Biochemist: The target is the HTH-type transcriptional regulator SarZ from Pasteurellaceae.

Its sequence: MTIDNHQLSNQLCHRFYVISNAITRRYRASLEKVNLTYPQYVAMMALWEEDNISVGELHKKTLIDNGCLTLMLKKMCDKNLITLVVSETDKRMKRVKLTEKGAKLKEIVQKEREKAQQEQNKLLTEDEFQQLVFLLDKFKSGLI

The starting minibinder: SKIRILAEMYDEEFDATFYLFEEDGKLKLAAVDDDGEEAVLDKDGPLTYALFMELYDEVEENQ

Folding the sequences together gives this model.
């Protein structure tokens, strides 16, 4: 059966547009309580996964524009969430390290989002979620 | 170099103003934060292209 791609209800781009906005809006409500913007939260998630990485690696993990990262990381330093450390082996490279406050924030954010995350987790079975992630990664690799 | 600012918009997520500008006949995208720090952006990046097009469409509508 061939999907009719001329119908709005069948458009992948519209589905992505609506879902992305809905997810982001739900995160903003929780993140305001912990003084994070959504892009800052994305950067923090990357750092909680792997601390002490270069700005270039943070760009690769998040896809946040390098110029935007430059400005955003300065603000995150001002919030005492990270430090920028010049590499001793390559002084042109800066590494992003979590502060103690930044590292501890992971647990605080997880607790703040606990109920919302549980509600979100009921939308798909575990198998459906894993399949969705696989398909999204496949699409992303071909488009980005 | 000749720089002409074409459109701008403030973005709460980055707490910065994004500028579409022309430099030597080429369209470029930049951000300036509230401290006056600025950075040139990749207007064709995966997370910046939509912003670039929104600003570009505004310019075309106002011609």

Structural biologist: Every structure and binding effect here comes from a prediction model, not a laboratory test.

Biochemist: In the model, does the binder replacement F14Y tighten or loosen the complex?

Structural biologist: It tightens the modelled complex, so this variant becomes our reference, the design we build on. The loop's aromatic ring still lies against target P39, C68 and M72 but loses I64. Tyrosine adds a hydroxyl, yet no new contact explains the gain.

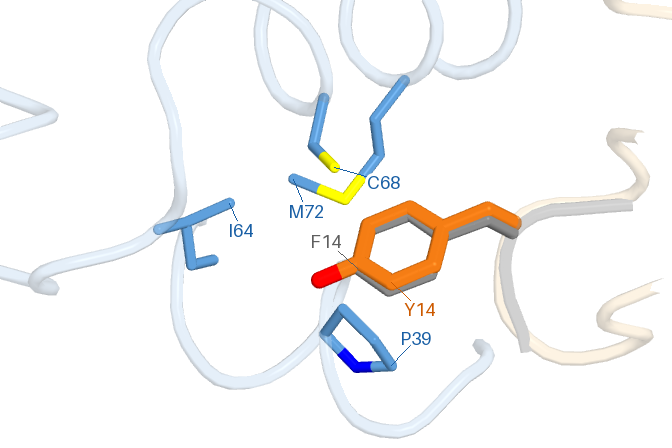
F14Y, with the old side chain gray, the new one orange, and target P39, I64, C68 and M72 blue. Each close-up shows one of several predicted models, with close polar atoms joined by dashes; the description keeps to bonds found in a majority of the models.

Biochemist: Do D15Q and L41A make the binder stickier?

Structural biologist: No, about equally sticky in the prediction, so neither is kept. Neutral glutamine loses the salt bridge to target K75, and alanine gives up most of leucine's packing against target D65, G67 and C68. Binder D33 now meets that lysine, perhaps compensating.

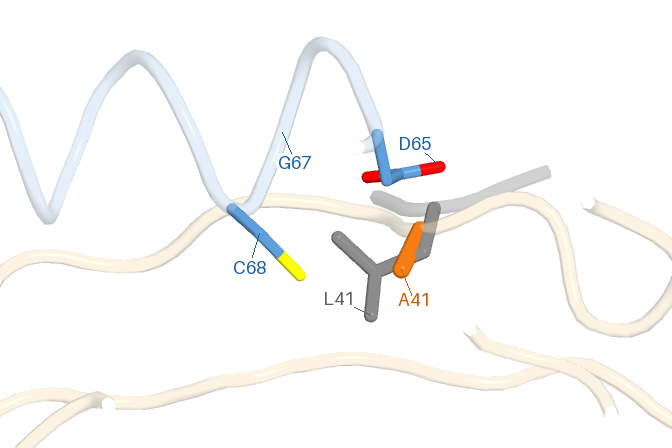
L41A beside target D65, G67 and C68.

Biochemist: Is the variant with E13D and L41A stronger than the reference?

Structural biologist: No, it is predicted to be equivalent, and the reference stands. The shorter aspartate keeps the salt bridge to target R28 and the backbone hydrogen bond to T37, but loses the bond to Y38's backbone. Trimming binder L41 again seems tolerated.

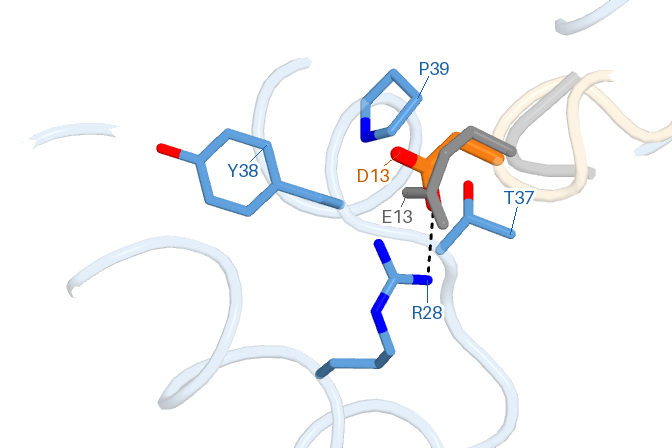
E13D beside target R28, T37, Y38 and P39.

Biochemist: Tell me plainly whether E13T with D35E helps or harms binding.

Structural biologist: It harms predicted binding, so both are dropped. Threonine retains only the contact with target P39, losing the R28 salt bridge and both hydrogen bonds. Binder positions 35 and 15 also lose their bridges to target K74 and K75, respectively. Reduced charge pairing is a plausible cause, but neither replacement can be singled out.

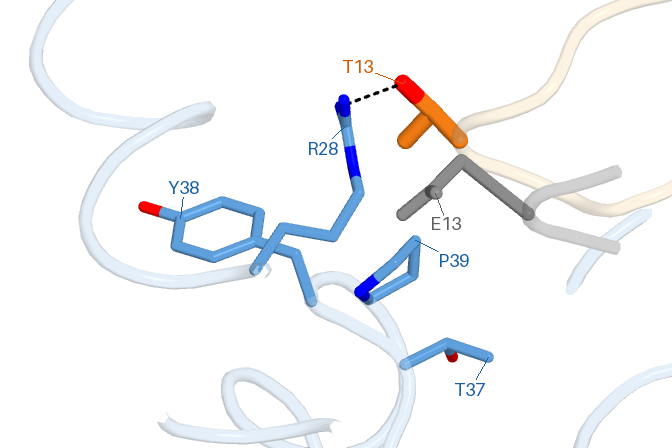
E13T beside target R28, T37, Y38 and P39.

Biochemist: Explain what D35E with P46Q does to binding.

Structural biologist: The pair impairs modelled binding and is discarded. Binder E35, like the aspartate, bridges to target K74 while sitting near negatively charged D78. Glutamine keeps proline's contact with target I144 but loses L63. That lost nonpolar packing may matter, though D35E appears in both weakened variants.

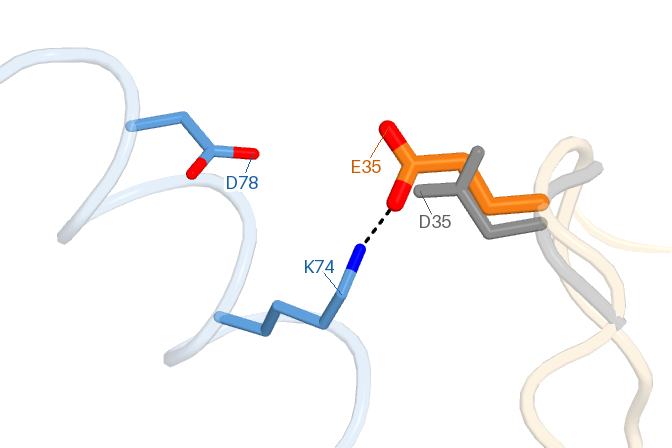
D35E beside target K74 and D78.

Biochemist: Do M9I and L47H tighten or loosen the modelled complex?

Structural biologist: They loosen it in the model, so the reference stays. Binder position 9 has no lasting target contact either way. Histidine still meets target L63 and I64, and adds a hydrogen bond to L63's backbone. Those greasy side chains may prefer leucine, although M9I could instead disturb the binder's own strand.

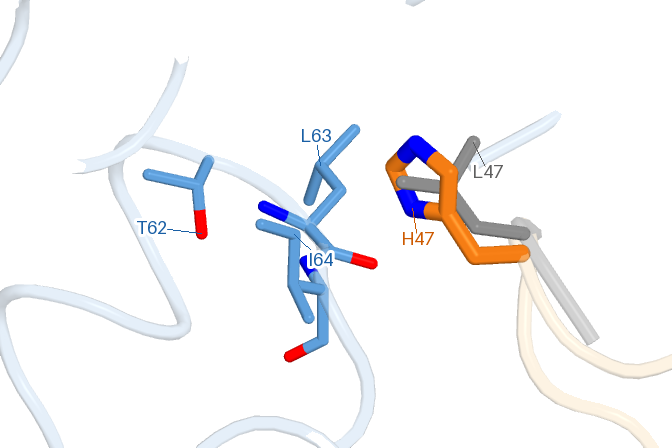
L47H beside target T62, L63 and I64.

Biochemist: Is the binder stickier with E13Y and L41V?

Structural biologist: No, its predicted stickiness is similar, and neither carries forward. Tyrosine trades the hydrogen bonds and the bridge to target R28 for packing against Y38, while retaining P39; the ring may offset those losses. Valine still reaches target D65 and C68. Meanwhile, binder D35 leaves target K74 and takes over binder D15's bridge to target K75.

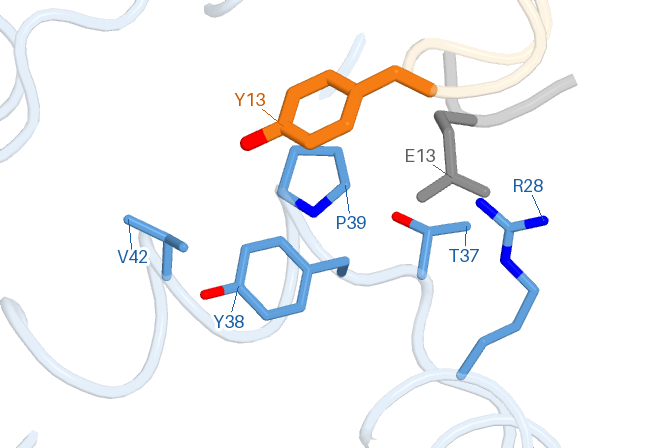
E13Y beside target R28, T37, Y38, P39 and V42.

Biochemist: Is the V32I variant a stronger binder than the reference?

Structural biologist: No, it is computed to be equivalent, so valine stays. Valine only grazes target L71, and the larger isoleucine makes no consistent contact, suggesting this strand position contributes little directly.

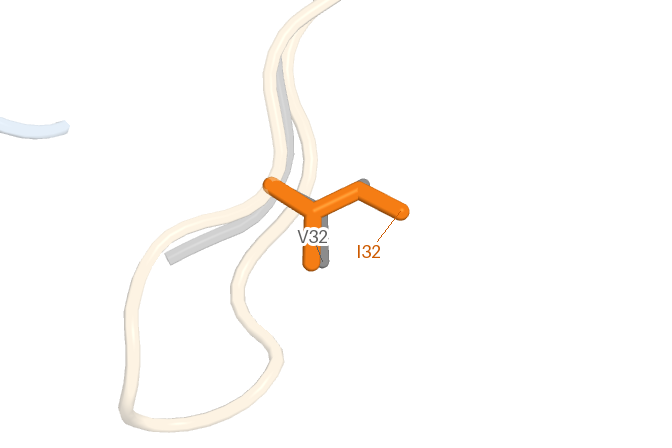
V32I, with no target residue near enough to draw.

Biochemist: Plainly, does A16K help or harm?

Structural biologist: It harms predicted binding severely and is rejected. Alanine just brushes target L71, and the lysine variant cannot be placed reliably, so its contacts are unknown. One possibility is that a positive charge is unwelcome beside the target's nonpolar L71 and positive K75.

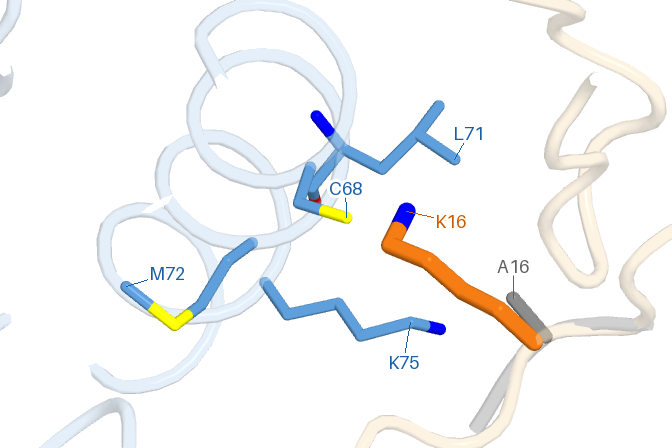
A16K laid onto the earlier design's pose, beside target C68, L71, M72 and K75.

Biochemist: What does D15Q alone do to binding?

Structural biologist: It leaves predicted binding essentially unchanged, so aspartate stays. The salt bridge from this strand position to target K75 disappears, but binder D33 forms one instead and also contacts target L71. Binder D35 loses its bridge to target K74. The neighbouring acids seem able to cover for one another.

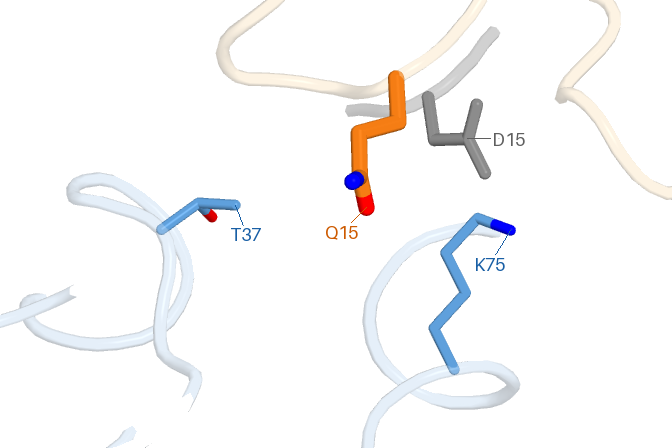
D15Q beside target T37 and K75.

Biochemist: Does D34E tighten or loosen the complex?

Structural biologist: Neither; the modelled complex holds about as well, and the reference stands. Glutamate has the same charge but only skims target K75, losing aspartate's salt bridge. That particular bridge appears dispensable.

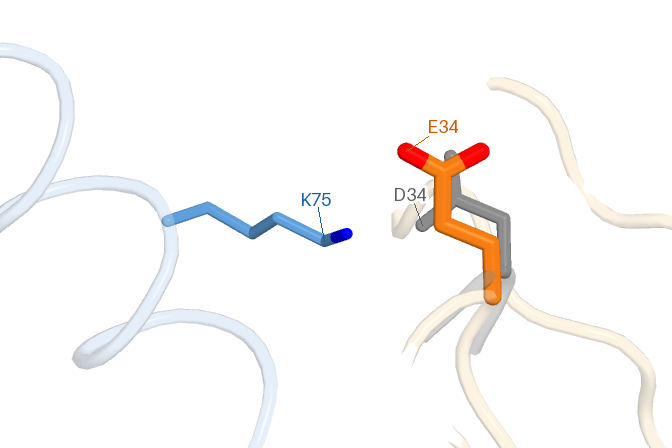
D34E beside target K75.

Biochemist: Do E13D and D42N make the binder stickier?

Structural biologist: No, it is expected to be about as sticky, so neither is adopted. Binder D13 again holds target R28 and lets go of Y38. Binder N42 preserves the backbone hydrogen bond to target D65, an interaction that needs no side-chain charge.

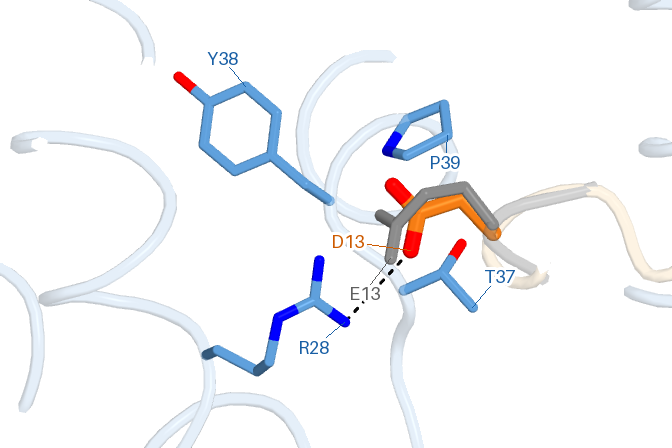
E13D near target R28, T37, Y38 and P39.

Biochemist: Is the variant with Y14F and V32W stronger than the reference?

Structural biologist: No, it is predicted to be weaker and is set aside. Phenylalanine regains target I64, but undoing the first step probably costs something. Tryptophan, despite its bulk, still only grazes target L71, and binder A39 loses its contact there, so V32W may contribute too.

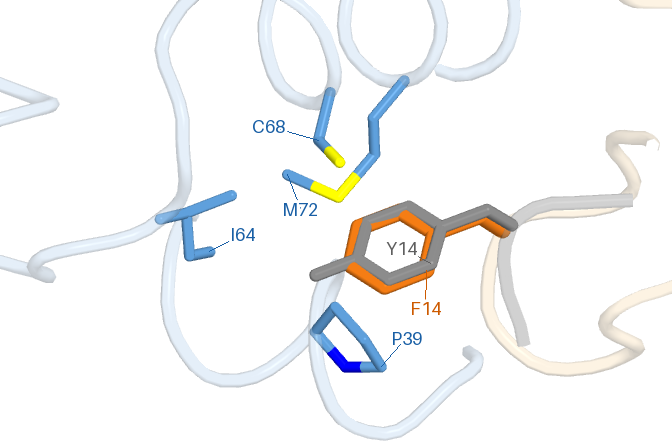
Y14F beside target P39, I64, C68 and M72.

Biochemist: Tell me whether E13D with V32I helps or harms.

Structural biologist: Neither, really, in the prediction, so we keep the reference. Aspartate retains target R28, T37 and P39 without the Y38 bond, while isoleucine loses valine's faint contact with target L71. Both behave as in earlier steps.

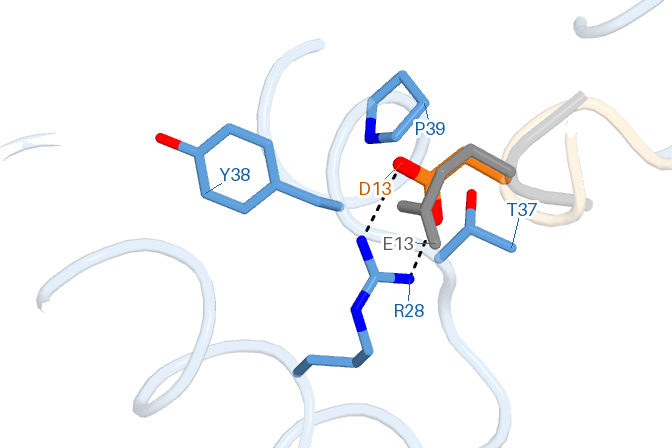
E13D with target R28, T37, Y38 and P39.

Biochemist: Explain what F18L with D33E does.

Structural biologist: It impairs computed binding, and both are dropped. Leucine loses the ring's contact with target C68. Glutamate turns glancing contacts into packing against target L71 and a salt bridge to K75, but binder E13 loses its hydrogen bond to target T37. The missing ring may outweigh the gains, though this step doesn't isolate it.

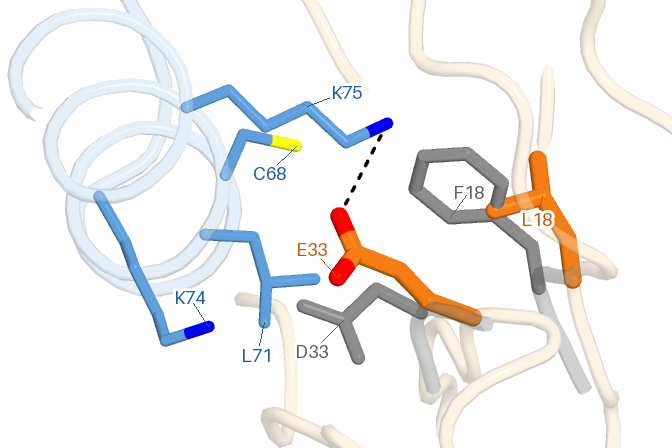
D33E and F18L beside target C68, L71, K74 and K75.

Biochemist: Do A16L and V59A tighten or loosen the complex?

Structural biologist: They tighten the modelled complex, and both join the reference. Where alanine hardly reaches target L71, leucine rests against both L71 and K75. Binder D15 gains a backbone hydrogen bond to target K75, and binder E37 a salt bridge to target K74. Leucine plausibly fills a nonpolar space that charged lysine suits poorly. Position 59, in the binder's helix, has no lasting target contact before or after, but an indirect contribution cannot be excluded.

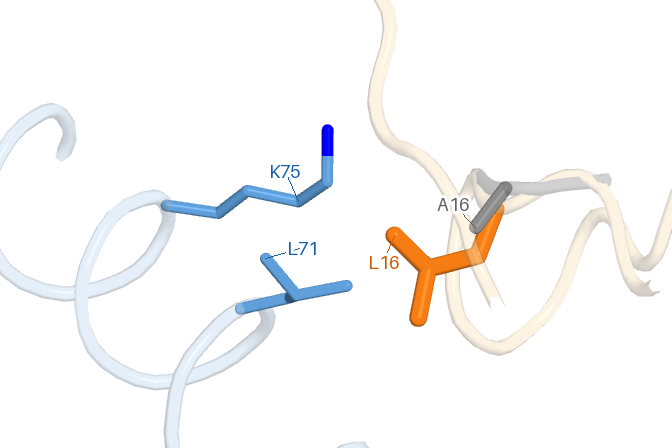
A16L beside target L71 and K75.

Biochemist: Which design is best overall?

Structural biologist: The one carrying F14Y, A16L and V59A. It is predicted to bind better than the start, with a confidently modelled interface.

Its sequence: SKIRILAEMYDEEYDLTFYLFEEDGKLKLAAVDDDGEEAVLDKDGPLTYALFMELYDEAEENQ

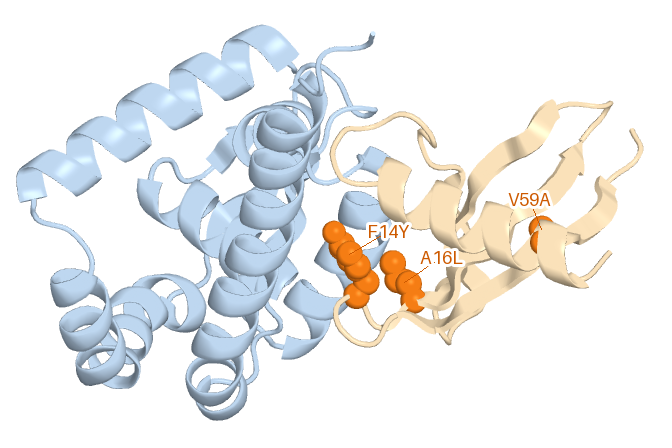
The final complex, with the target pale blue, the binder pale orange, and side chains that differ from the start as orange spheres.

Biochemist: What does this target want from a binder?

Structural biologist: The predictions favor a largely nonpolar centre: binder Y14 against target P39, C68 and M72, binder L16 against target L71 and K75, and probably binder F18 against target C68. They also lean toward keeping binder P46 and L47 beside target L63.

Around that centre, they favor acids facing target R28, K74 and K75, although the salt bridges from binder D15 and D34 are individually expendable. Binder position 13 accepts glutamate, aspartate or tyrosine in the combinations tried, and position 41 tolerates smaller nonpolar residues.

Above all, they disfavor lysine at binder position 16. E13T, F18L, V32W, D35E, P46Q and L47H also merit caution, though the evidence against each comes only from paired replacements.